Mutations of a minibinder against a Streptomyces CbrC family protein

Target, a CbrC family protein from Streptomyces: MSSELPAFRYHPDPLASGSIRESAETCACCNRATGWIYTATFYTAQEVSGRFCPWCIADGSAAERFAGEFMDSYGLDGVGEEILHEVTRRTPGFHAWQDPHWLVHCHDAAAFVGEVGYSELAAHPEALDQLRQDLRIGGWHDAAQLEQFLTHLGEAATAMLFRCTVCGTHLAYADAS

Starting minibinder, 76 residues: MVEELRRLLELFDSGNPDAASKLEAFFKEHGSEFDYSRIEKGKRDTVIVVTKDGNEVEMPALLFAYGYWAYREAAQ

Here is the predicted structure of the unmutated complex.
Amino acid sequence: MSSELPAFRYHPDPLASGSIRESAETCACCNRATGWIYTATFYTAQEVSGRFCPWCIADGSAAERFAGEFMDSYGLDGVGEEILHEVTRRTPGFHAWQDPHWLVHCHDAAAFVGEVGYSELAAHPEALDQLRQDLRIGGWHDAAQLEQFLTHLGEAATAMLFRCTVCGTHLAYADAS
Amino acid sequence: MVEELRRLLELFDSGNPDAASKLEAFFKEHGSEFDYSRIEKGKRDTVIVVTKDGNEVEMPALLFAYGYWAYREAAQ
Repeated sequence: MSSELPAFRYHPDPLASGSIRESAETCACCNRATGWIYTATFYTAQEVSGRFCPWCIADGSAAERFAGEFMDSYGLDGVGEEILHEVTRRTPGFHAWQDPHWLVHCHDAAAFVGEVGYSELAAHPEALDQLRQDLRIGGWHDAAQLEQFLTHLGEAATAMLFRCTVCGTHLAYADAS
Repeated sequence: MVEELRRLLELFDSGNPDAASKLEAFFKEHGSEFDYSRIEKGKRDTVIVVTKDGNEVEMPALLFAYGYWAYREAAQ
């Protein structure tokens, strides 16, 4: 248990993303010092004193006991109830500047890879092209301005990179600070 | 200046191809007039920006981030 973290289908490397880190803090759900703690947001109307270990996330006990979710369900309407509950109740969320949302592809939730800048995003040209097109549709019609914005990802804005759990393509959205 | 910002945001929403560069120039010129300590989340993907004299404008968060970056670059 303490030497291996639970597997998370939709967030496969929560150490690299910073959502899980080493800590001596006692889990607010199971009352054990497991060595690891969740550092991002938990959405609930209840008062919670402390944070949760990854095992209480993975088995759903934290979300159930405290009537909360690790991610807003916005954007997940089309994936069906089982996937929705896995992402929102049994998957660690991620740090974001604005309200985060989870990307969907091939009728499944995508797996969150991490927060990246332009260099890493450009290594996935399909994700860079998809983000460029989304921003153009959203009103960024000046191509030179759009390219300047994209090349400065990692400064005033970042990209949230995902990989489709079905077909393996990469997707991204931009998050602003 | 708030009225000009709102006009530029309407141009952006309408798909005007020059709106983003005009907003960048706007922030380079007027960025010191915002109270960056009072920025609040708005609706989905927006922020509420506040001028030093207390006026509020809701705008796309990514566009504000780019405008703020442009202002900081020009102020150096």

The site centred on a stretch of the target from W140 to A156, rich in aromatic and amide side chains. Helix 3 of the binder lay against it through L62, L63, A65, Y66 and W69, with L62 also reaching target residues A174 to A176 and A61 meeting target Q98. Binder F12 and G15 met the target loop G139 to H141, while S21 and E24 of helix 2 engaged target Q145. Binder K41 and R44 formed salt bridges with target D99 and D72, respectively.

All structures were computed, and every statement about binding is a prediction from a modelled interface score, not a measurement. Each mutant was made from, and compared with, the best design at that point, called the working design.

(1) A65I was predicted to bind worse than the starting design and was dropped. The alanine, in helix 3, had rested against target A156, and with isoleucine the binder could not be placed reliably. A larger, branched side chain may not fit where the helix approaches the target so closely.

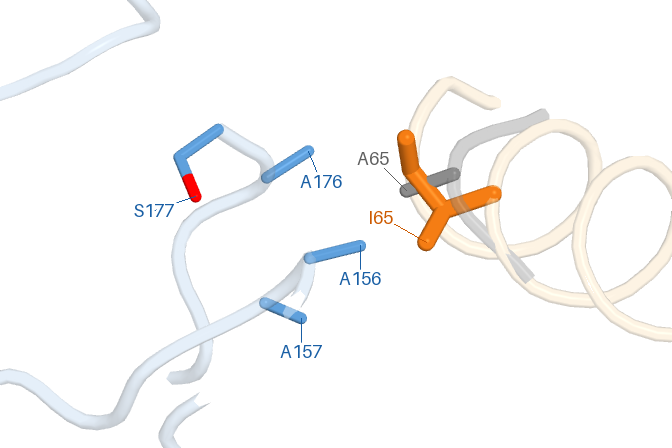
Binder mutation A65I near target A156, A157, A176 and S177, with the old side chain in gray, the new one in orange and target residues in blue. Only one of the repeated predictions is pictured each time, with dashes for its possible hydrogen bonds; the text goes by what most predictions agree on, which may be fewer bonds.

(2) P17A left the score about the same and was not retained. Both proline and alanine at this loop position only grazed target H141 and D142, suggesting that the rigid proline ring contributed little to the interface.

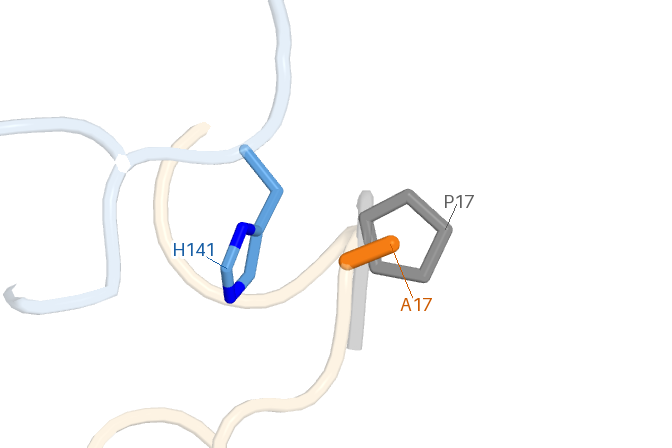
Binder mutation P17A beside target H141.

(3) L62Y was level with the working design by the score, and leucine stayed. From helix 3, the leucine had contacted target F149 and A174 to A176. Tyrosine kept F149 but otherwise leaned toward target L135 and W140, while binder A20 gained contact with target Q145. The site apparently accommodated the ring by exchanging one set of contacts for another of similar value.

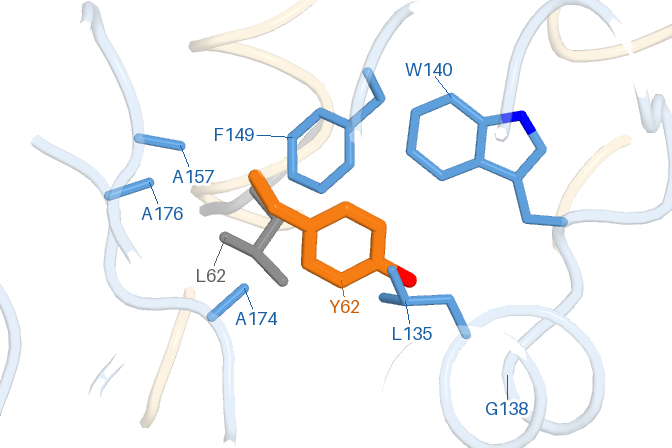
Binder mutation L62Y among target L135, W140, F149, A174 and A176.

(4) With Y66W, the modelled interaction got stronger. The tyrosine, in helix 3, had lain against target W140, Q148 and F149 and formed hydrogen bonds to Q145 and Q148. Tryptophan gave up those bonds but kept the packing and extended it to target H152, while binder S21 lost its packing against Q145. A broader ring probably suited this aromatic patch well enough to outweigh the losses. This mutant became the working design.

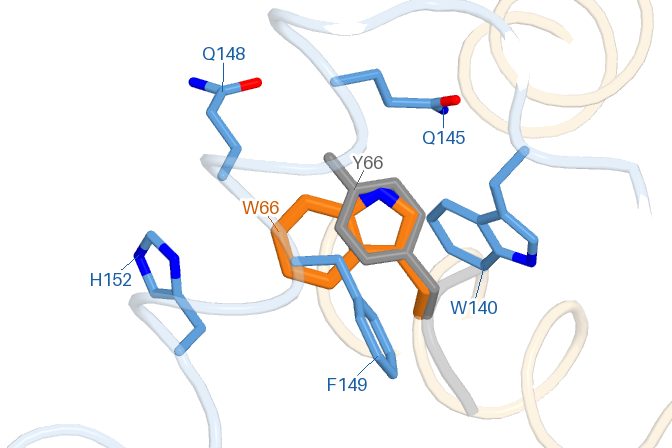
Binder mutation Y66W with target W140, Q145, Q148, F149 and H152.

(5) W69N was inferior by the score and was discarded. In the working design, this helix 3 tryptophan covered target H152 and A156 and formed a hydrogen bond to E155. Asparagine made only marginal contact with the same residues. Although it can also form hydrogen bonds, it probably lacked the reach and flat surface of the indole ring.

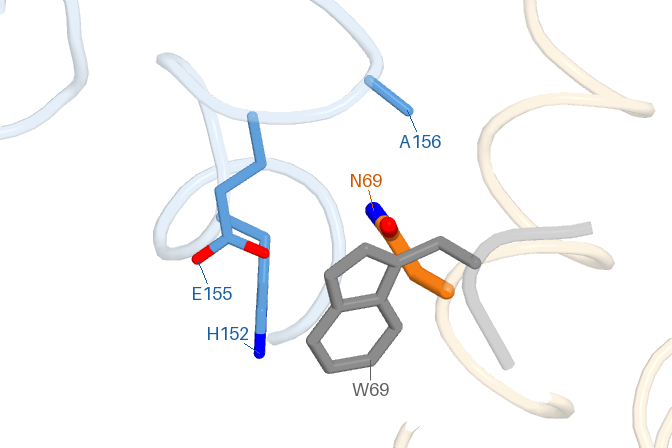
Binder mutation W69N opposite target H152, E155 and A156.

(6) The double mutant S21Q and A65L was predicted to bind far worse, and neither mutation was kept. S21 in helix 2 had made a backbone hydrogen bond with target Q145, and A65 had lightly touched target A156 and A176. The mutant gave no dependable bound structure, and the two effects could not be separated. Crowding at position 65 would agree with the A65I result, although the glutamine may also have contributed.

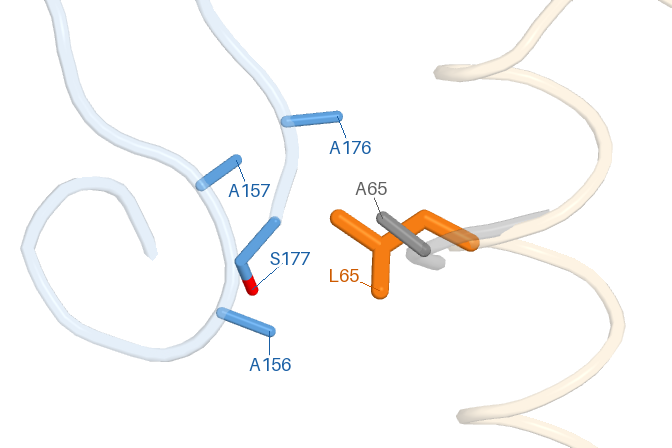
Binder mutation A65L near target A156, A157, A176 and S177.

(7) R44E weakened the modelled interaction, so arginine remained. This loop residue had formed a salt bridge with target D72 and lain against Y74, whereas glutamate only brushed Y74. The charge reversal removed the ion pair and probably added repulsion from the acidic target residues D72 and D99.

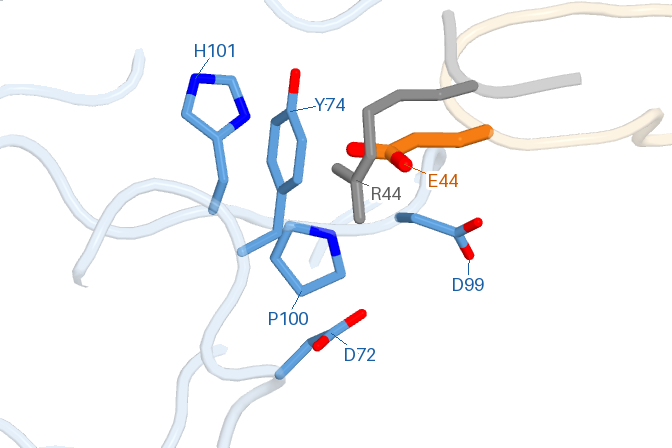
Binder mutation R44E with target D72, Y74, D99, P100 and H101.

(8) W66F scored as inferior to the working design and was not adopted. Phenylalanine retained contact with target W140 and F149 and picked up Q145, but lost Q148 and H152. Together with the earlier tyrosine comparison, this suggested that the span of the fused tryptophan rings mattered beyond aromatic character alone.

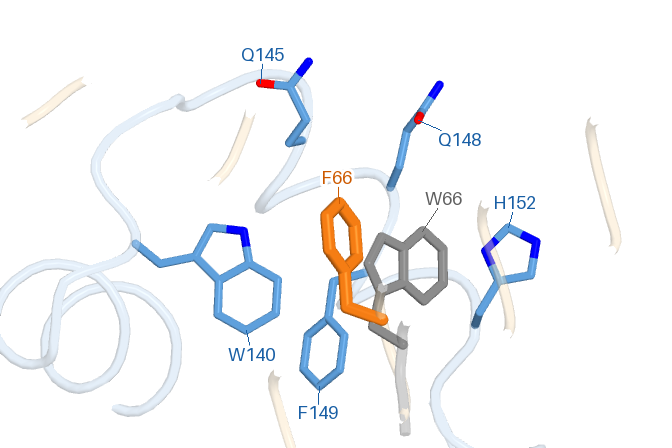
Binder mutation W66F among target W140, Q145, Q148, F149 and H152.

(9) F12T combined with E24Q produced no appreciable change in predicted binding, and the pair was set aside. In helix 1, F12 had rested on target G139 and W140, while threonine made no lasting contact. In helix 2, glutamine preserved the hydrogen bond from position 24 to target Q145, so that bond did not need a charge. Binder S21 gained packing against Q145, and W66 gained a hydrogen bond to Q145 and contact with target A156. These adjustments may have offset the loss of the phenyl ring.

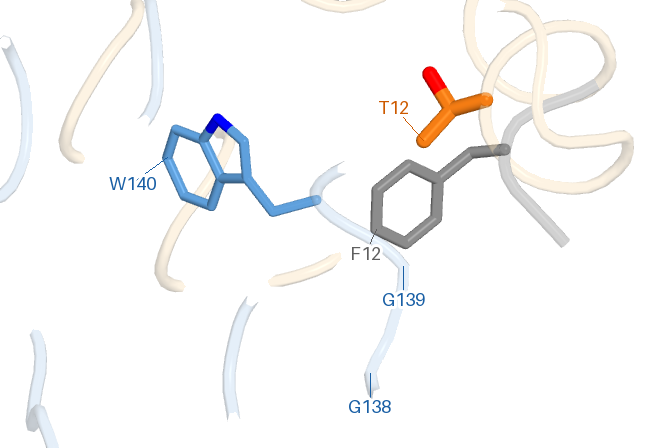
Binder mutation F12T beside target G138, G139 and W140.

(10) Y68R was far superior by the score and joined Y66W in the working design. The tyrosine, in helix 3, had no persistent contact with the target, and arginine only just reached target S177. Elsewhere, binder W66 gained contact with target A156, and L62 lost contact with target A176. These small shifts did not explain so large a gain. Longer-range attraction to acidic target residues such as D175 was one possibility, but no salt bridge from R68 appeared.

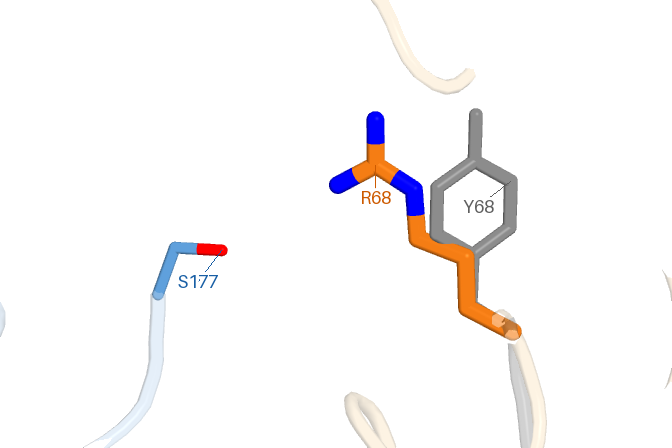
Binder mutation Y68R near target S177.

(11) With R44H, the modelled interaction became much weaker, and the mutation was rejected. In the working design, arginine paired with target D72, lay along Y74 and D99, and formed a hydrogen bond to the D99 backbone. Histidine held none of these contacts. Being shorter and mostly uncharged at neutral pH, it was probably ill suited to bridging these acidic loops.

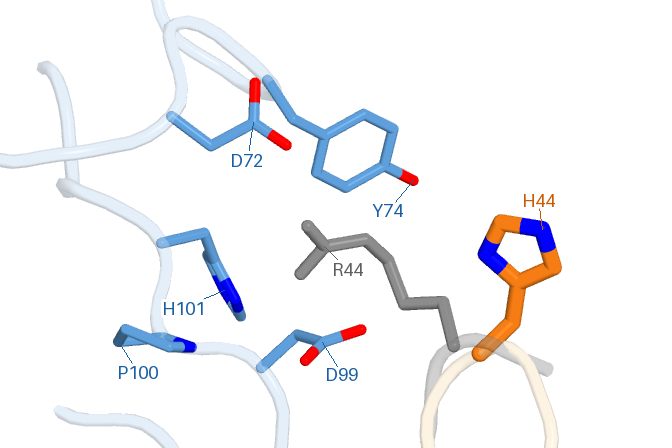
Binder mutation R44H opposite target D72, Y74, D99, P100 and H101.

(12) A20G together with A61V was predicted to bind worse, leaving the working design unchanged. Glycine in helix 2 kept the backbone hydrogen bond with target Q145, and valine in helix 3 added target A176 to the existing contact with Q98. Binder I39 and W66 gained contacts with target Q98 and Q145, respectively, but the salt bridge from binder K41 to target D99 disappeared. That loss, or the tendency of glycine to destabilize helices, may have outweighed the added packing. Neither mutation was tested alone.

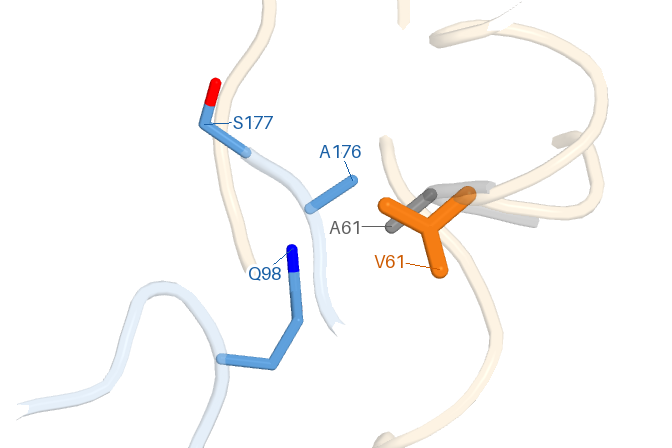
Binder mutation A61V with target Q98, A176 and S177.

(13) R44K was far inferior by the score and was discarded. Lysine kept the positive charge and the contact with target Y74, but lost the D72 salt bridge and the interactions with D99. New contacts from binder L62 to target A176 and from binder W69 to target E155 did not compensate. Charge alone thus seemed insufficient, and the site probably favored the longer arginine, whose flat guanidinium group can donate hydrogen bonds in several directions.

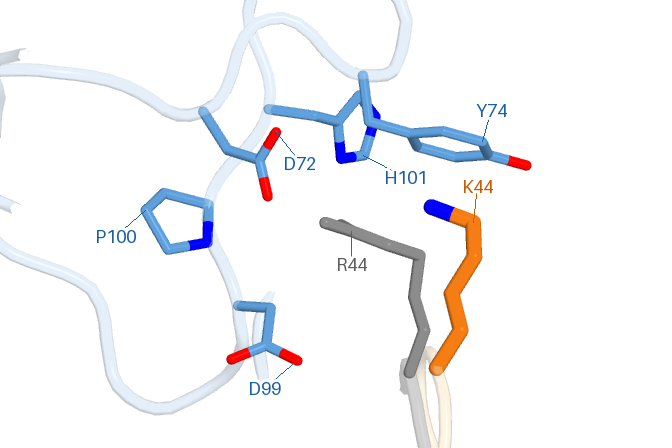
Binder mutation R44K near target D72, Y74, D99, P100 and H101.

(14) P17F together with A61V strengthened the modelled interaction, and both entered the working design. Phenylalanine lay against target H141, as the loop proline had by this stage, but offered an aromatic face to the histidine. Valine kept target Q98 and extended to A176 and S177, this time without loss of the K41 salt bridge. Either mutation could have supplied the gain. The contrast with mutant 12 showed that the outcome of a pair containing A61V depended on the accompanying mutation.

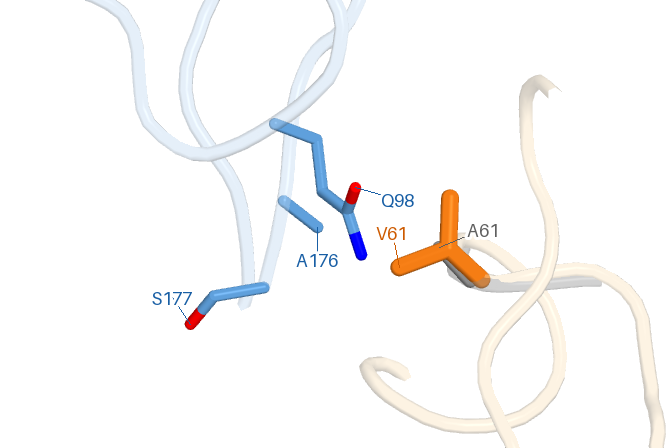
Binder mutation A61V beside target Q98, A176 and S177.

(15) L63F was predicted to bind much worse, and leucine was retained. Both side chains contacted target W140 from helix 3, and binder S21 gained a backbone hydrogen bond with target Q145, so the contacts did not account for the decline. The bulkier, more rigid ring may have fitted poorly against W140 or disturbed packing within the binder.

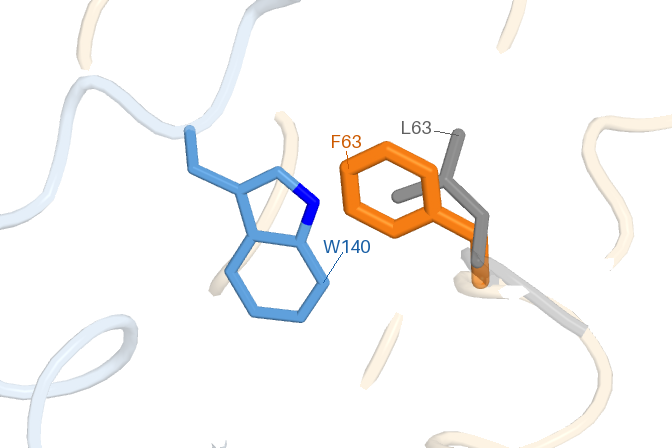
Binder mutation L63F next to target W140.

(16) F17Y made little difference to the score and was not carried forward. Tyrosine preserved the contact with target H141 and added a hydrogen bond to its backbone, while binder R44 lost its packing against target D99. The changes may have cancelled, or the new bond may have been worth little more than the bonds to water that it would replace.

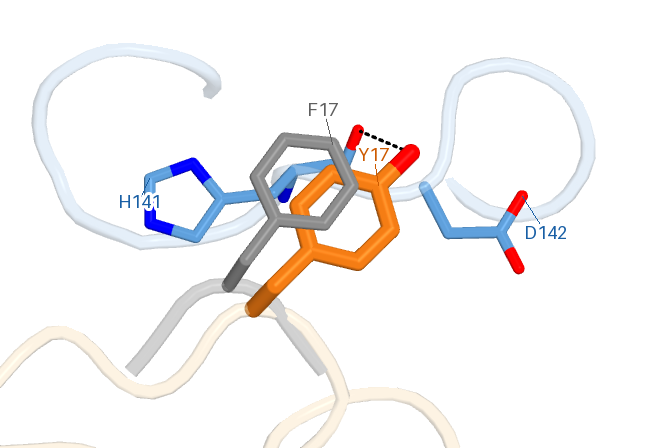
Binder mutation F17Y with target H141 and D142.

The best design overall was mutant 14, which carried P17F, A61V, Y66W and Y68R. It was predicted to bind far better than the starting design, and its interface was modelled with confidence.

Final sequence: MVEELRRLLELFDSGNFDAASKLEAFFKEHGSEFDYSRIEKGKRDTVIVVTKDGNEVEMPVLLFAWGRWAYREAAQ

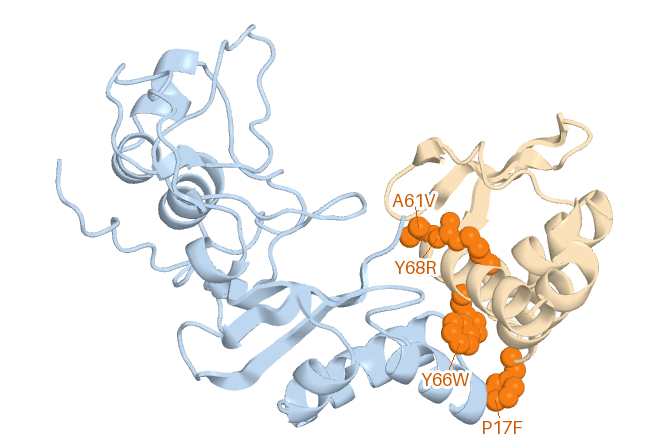
The final complex, with the target in pale blue, the binder in pale orange and the side chains that differ from the start as orange spheres.

For this target, the predictions favored a binder helix presenting broad aromatic and compact aliphatic side chains, supported by salt bridges to the acidic loops. Tryptophan at binder position 66, spanning target W140, Q148, F149, H152 and A156, was preferred to tyrosine or phenylalanine, and tryptophan at 69 was preferred to asparagine. Arginine at 44 tied together target D72, Y74 and D99, with binder K41 also pairing with D99. Arginine at 68 was strongly favored over tyrosine, for reasons the contacts left unclear, and F17 with V61 was favored as a pair.

Binder position 62 accepted leucine or tyrosine, position 17 accepted tyrosine in place of phenylalanine, and F12T with E24Q was tolerated. The predictions argued against replacing R44, even with lysine, against enlarging L63 to phenylalanine, and against combining G20 with V61. They also favored keeping alanine at position 65, where the target surface near A156 appeared to leave little room for a bulky side chain.